The target was a diguanylate cyclase domain-containing protein from Rhodococcus.

Target sequence: MSSRPGVGDALVFLIVCPDTASVEEAITLATRITELQIGADSAGHELRFTASVGVAVAGPEETRETLIRRADAAMYHAKATGRGYAVAP

Starting antibody Fv, numbered sequentially along each chain: VH: QVQLVQSGAEVKKPGSSVKVSCRASGGIFSKYSFSWVRQAPGQGLEWMGGIDLVLDTTHYAQKFQGRVTITADASTSTAYMELSSLRSEDTAVYYCARANTLDPDGIIYPGEPFDYWGQGTLVTVSS VL: AIRMTQSPSSVSASVGDRVTITCRASQSISSELAWYQQKPGKAPKLLIYSASTLQSGVPSRFSGSGSGTDFTLTISSLQPEDFATYYCQQHDIFPLTFGPGTKVDIK

All structures and effects described here were predicted by computer rather than measured.

The first trial put tyrosine in place of VH Thr57, which lay against target Val23 and Glu24, and arginine in place of VH Tyr109, which touched target Arg83 and Ala86. The pair was predicted to weaken binding. No reliable model of the complex emerged, and neither replacement could be blamed alone.

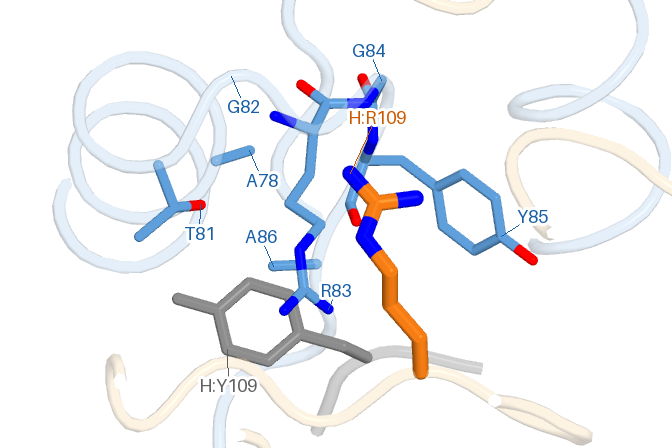
Arginine in place of VH Tyr109, overlaid on the parent pose near target Arg83 and Ala86, with the old side chain gray, the new one orange and target residues blue. The close-ups each come from a single predicted structure, whose polar contacts are dashed; only those that persist from model to model count as bonds in the text.

Trial 2 tested glutamine alone in place of VH Tyr109, the ring against target Arg83 and Ala86. This was predicted to be damaging. The variant's placement was uncertain, but glutamine probably could not match the ring's broad packing surface.

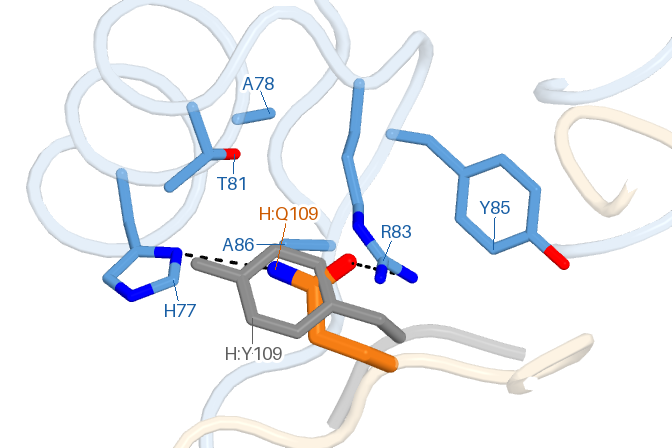
Glutamine in place of VH Tyr109, near target His77, Arg83 and Ala86.

Trial 3 combined tryptophan in place of VH Leu55, which contacted target Val87, with serine in place of VL Phe94, which contacted target Ile27. Predicted binding weakened. The new contacts could not be established, though either replacement might have disturbed a hydrophobic fit.

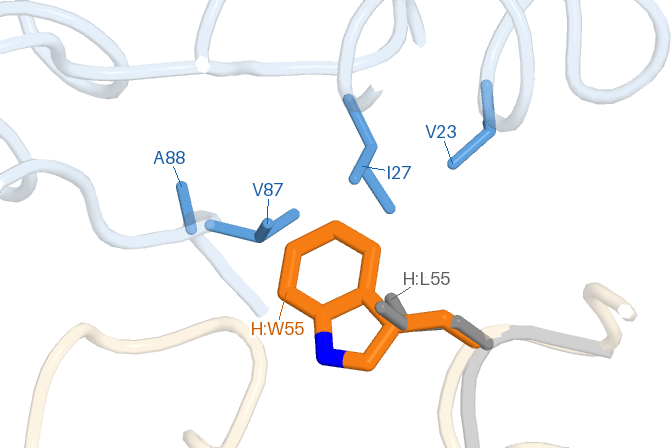
Tryptophan in place of VH Leu55, overlaid on the parent pose near target Ile27 and Val87.

In trial 4, leucine stood in place of VH Asp105, which only grazed target His77. The replacement was predicted to be damaging. With no dependable structure for the variant, the contacts offered no explanation.

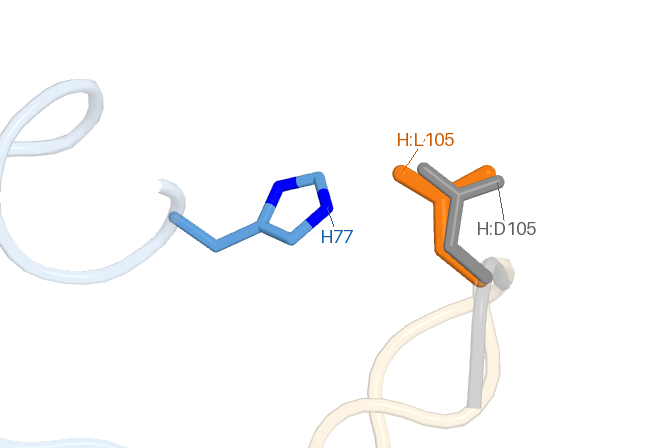
Leucine in place of VH Asp105, beside target His77.

Trial 5 used phenylalanine in place of VH Leu55, the neighbour of target Val87. Binding was predicted to weaken. The geometry remained unresolved, but an aromatic ring, here as in trial 3, may have been too bulky.

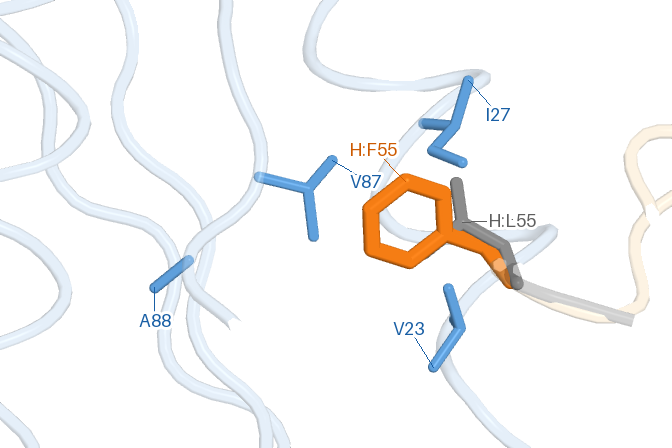
Phenylalanine in place of VH Leu55, overlaid on the parent pose near target Val87 and Ala88.

Trial 6 introduced arginine in place of VH Thr57, which rested on target Val23 and Glu24. It was predicted to be damaging, and no trustworthy arrangement was found. The cost of accommodating a long side chain perhaps outweighed any attraction to the glutamate.

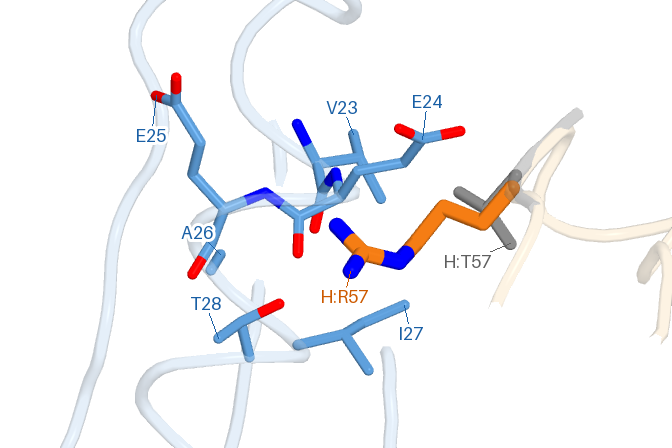
Arginine in place of VH Thr57, overlaid on the parent pose near target Val23 and Glu24.

Trial 7 put tryptophan in place of VL Glu32, which lay against target Arg83 and formed a salt bridge with it. The prediction was weaker binding. The complex could not be modelled with confidence, but loss of the charge pair was a plausible cause.

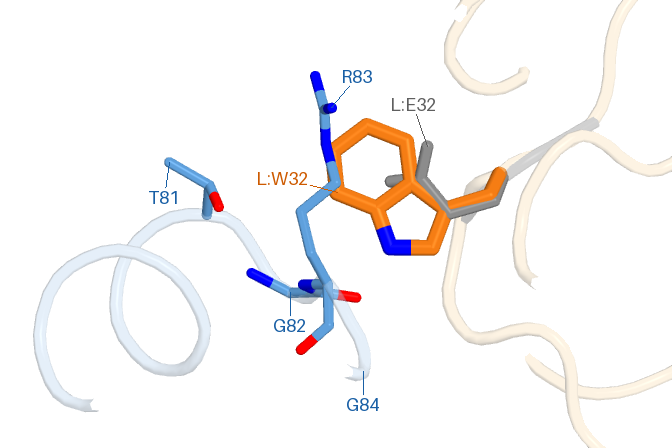
Tryptophan in place of VL Glu32, overlaid on the parent pose near target Arg83.

Trial 8 tested leucine in place of VL Asp92, which made only glancing contact with target Thr34, Gly84 and Tyr85. This was predicted to strengthen binding greatly, and the variant became the parent sequence. The leucine packed against target Thr34 and Arg83. Elsewhere, VH His59 gained contact with target Glu24, VH Ile107 with target Ala74, and VL Ile93 with target Tyr85. A nonpolar side chain probably suited the threonine methyl group and the arginine's hydrocarbon stem, whereas aspartate would be costly to bury.

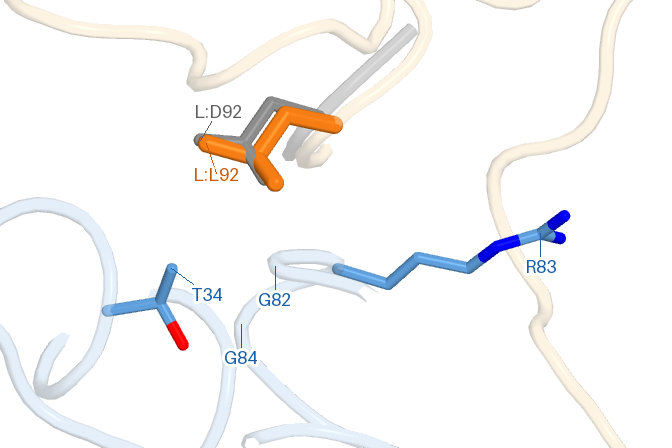
Leucine in place of VL Asp92, near target Thr34 and Arg83.

Trial 9 set proline in place of VL Phe94, whose ring leaned on target Ile27. The change was predicted to be severely damaging. Proline merely brushed target Thr31 and Glu35, while VH Thr57 lost target Val23 and VH His59 lost target Glu24 and Ile27. The ring may have helped seat both chains on this helix, although proline could also have distorted the loop.

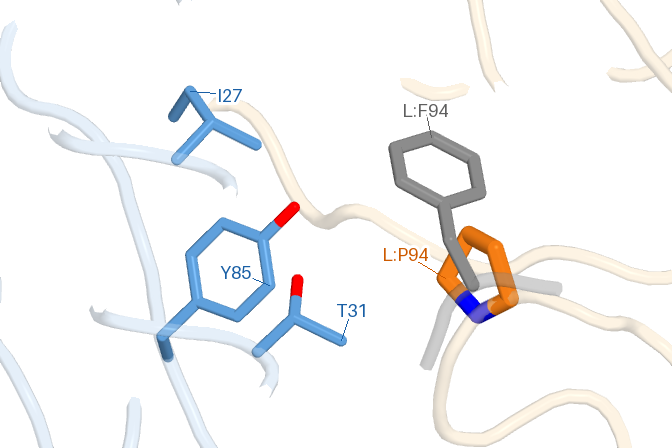
Proline in place of VL Phe94, near target Ile27, Thr31 and Tyr85.

Trial 10 paired valine in place of VH Ile108 with tryptophan in place of VL Phe94. The isoleucine had touched target Val87 and shared a backbone hydrogen bond with it, and the phenylalanine had touched target Ile27. Together the replacements were predicted to weaken binding. Valine kept the hydrogen bond but packed against target Pro89, and tryptophan still reached target Ile27. Despite gains elsewhere, the binder lost contacts with target Glu24, Glu35 and Gly82, suggesting a shifted fit that could not be assigned to either replacement.

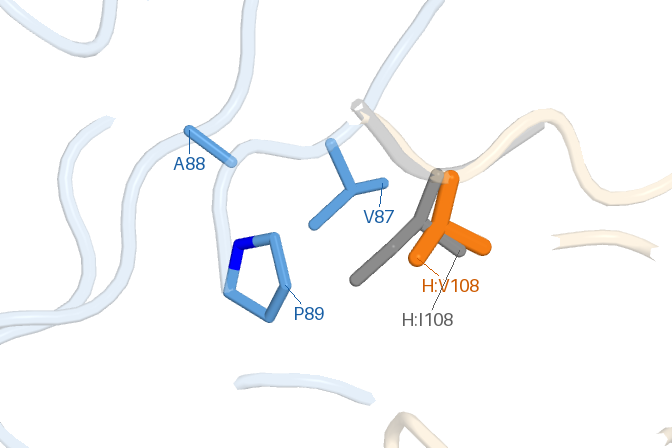
Valine in place of VH Ile108, beside target Val87, Ala88 and Pro89.

Trial 11 put isoleucine in place of VL Leu92, which contacted target Thr34 and Arg83, and threonine in place of VL Ile93, which contacted target Thr31, Thr34, Glu35 and Tyr85. The combination was predicted to be damaging. The new isoleucine touched target Arg83 and Gly84, and the threonine retained only target Thr31 and Thr34. Altered branching and a smaller nonpolar surface likely loosened the packing.

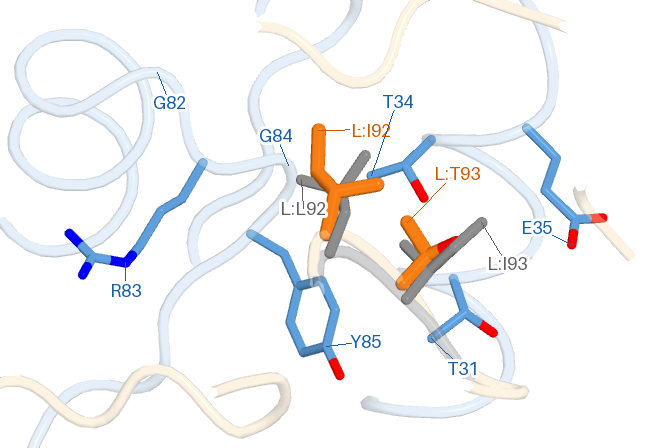
Isoleucine in place of VL Leu92 and threonine in place of VL Ile93, near target Thr31, Thr34 and Arg83.

Trial 12 combined valine in place of VH Ile108, the partner of target Val87, with asparagine in place of VL Ser30, which touched target Gly82 and hydrogen-bonded to its backbone. The pair was predicted to be advantageous, and both entered the parent sequence. Asparagine preserved the serine's interactions, while valine kept the backbone bond and packed against target Pro89. VH Leu55 also reached target Pro89, and VH Ile107 reached target Ala88. A closer fit around the end of the target strand may have helped, but neither replacement was tested alone.

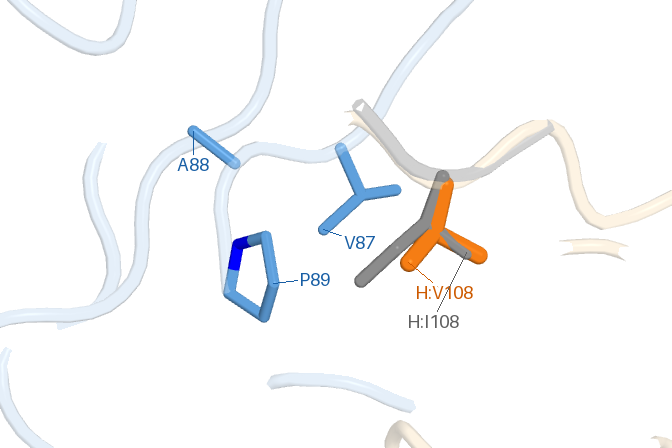
Valine in place of VH Ile108, with target Val87 through Pro89.

In trial 13, leucine stood in place of both VL Ile93, which touched target Thr31, Thr34, Glu35 and Tyr85, and VL Phe94, which touched target Ile27. Weaker binding was predicted. VL Leu93 kept the same partners, but VL Leu94 left target Ile27 and only skimmed target Thr31 and Tyr85. That loss may have contributed, as may the lost packing of VL Gln27 on target Glu35 and VL Leu92 on target Thr34.

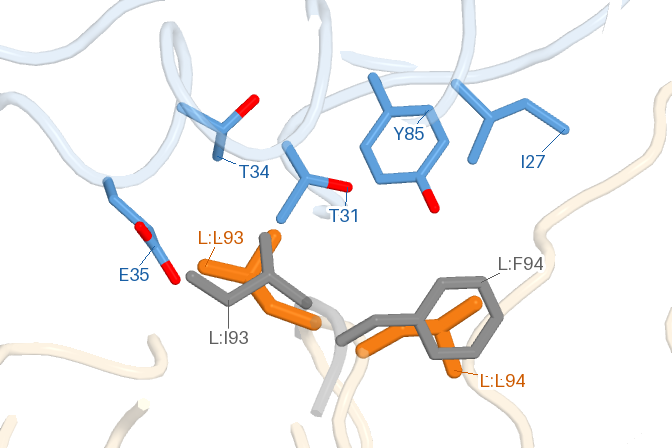
Leucines in place of VL Ile93 and Phe94, near target Ile27, Thr31 and Tyr85.

Trial 14 introduced glutamate in place of VH Tyr109, by then against target His77, Arg83 and Ala86, and leucine in place of VL Asn30, hydrogen-bonded to target Gly82. These were predicted to weaken binding sharply. Glutamate hydrogen-bonded to target His77 and Thr81 and still touched target Arg83, but leucine scarcely met the target, and several other contacts rearranged. The new polar interactions apparently could not offset the combined loss of the ring and the bond to target Gly82.

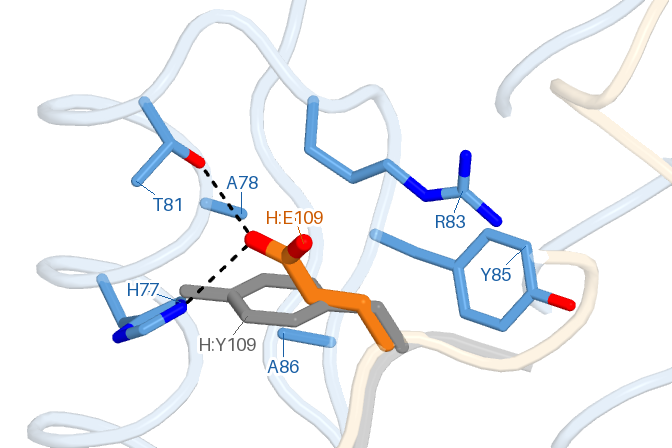
Glutamate in place of VH Tyr109, near target His77, Thr81 and Arg83.

Trial 15 joined valine in place of VH Thr57, beside target Val23 and Glu24, with leucine in place of VL Phe94, beside target Ile27. This pairing was predicted to be damaging. Valine retained both contacts, but leucine again missed target Ile27, and the salt bridge from VL Glu32 to target Arg83 disappeared. The result was consistent with a need for the phenylalanine, without isolating it.

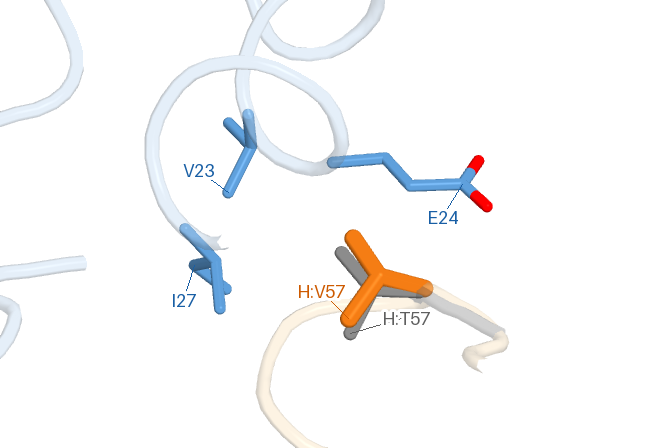
Valine in place of VH Thr57, near target Val23, Glu24 and Ile27.

Trial 16 tested tyrosine in place of VL His91, which had no consistent contact with the target. It was predicted to be tolerated, with binding essentially unchanged, and was not carried forward. Tyrosine likewise found no lasting partner, which probably explained the neutral result. Elsewhere, VH Tyr109 gained a hydrogen bond to the backbone of target His77, while VL Ile93 lost target Tyr85.

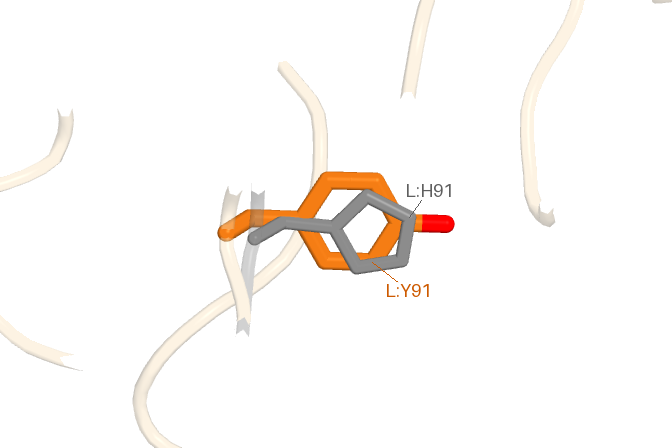
Tyrosine in place of VL His91, with no target residue near enough to draw.

Trial 17 put methionine in place of VH Thr57, which sat against target Val23 and Glu24. It was predicted to weaken binding. Methionine touched target Glu24 and Ile27 instead, and VH His59 lost target Glu24. The longer side chain may have disturbed a fit that suited threonine's size and polarity.

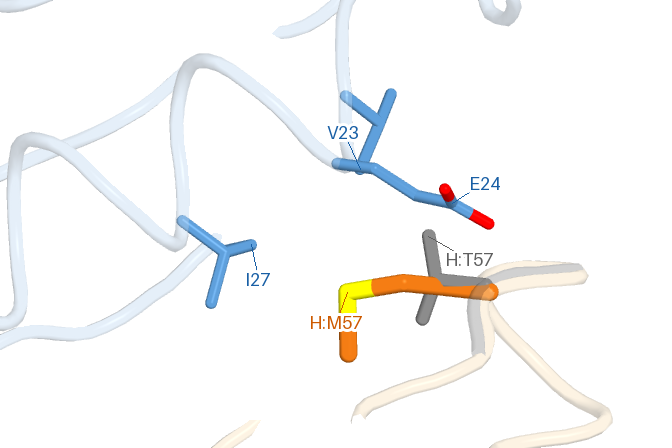
Methionine in place of VH Thr57, near target Val23, Glu24 and Ile27.

The best design overall was that of trial 12, with leucine in place of VL Asp92, asparagine in place of VL Ser30 and valine in place of VH Ile108. It was predicted to bind far more strongly than the starting Fv, with moderate confidence in the modelled interface.

Final sequence: VH: QVQLVQSGAEVKKPGSSVKVSCRASGGIFSKYSFSWVRQAPGQGLEWMGGIDLVLDTTHYAQKFQGRVTITADASTSTAYMELSSLRSEDTAVYYCARANTLDPDGIVYPGEPFDYWGQGTLVTVSS VL: AIRMTQSPSSVSASVGDRVTITCRASQSINSELAWYQQKPGKAPKLLIYSASTLQSGVPSRFSGSGSGTDFTLTISSLQPEDFATYYCQQHLIFPLTFGPGTKVDIK

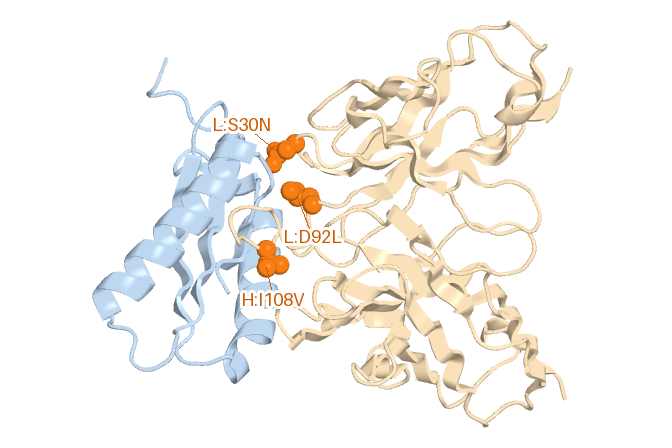
The whole final complex, with the target pale blue, the binder pale orange and side chains that differ from the start as orange spheres.

The predictions favored a nonpolar patch in the third VL loop: Leu92 against target Thr34 and Arg83, Ile93 against the target helix and Tyr85, and Phe94 against target Ile27. Leucine at VL position 92 gave the clearest gain. Around target Arg83, they favored an acidic VL Glu32 and an aromatic VH Tyr109, and the best model also held a salt bridge from VH Glu112. That model paired the backbone of VH Val108 with target Val87 and used a small polar residue at VL position 30 to hydrogen-bond to target Gly82. The predictions argued against aromatic rings in place of VH Leu55, long side chains in place of VH Thr57, leucine in place of VH Asp105 and, especially, proline in place of VL Phe94.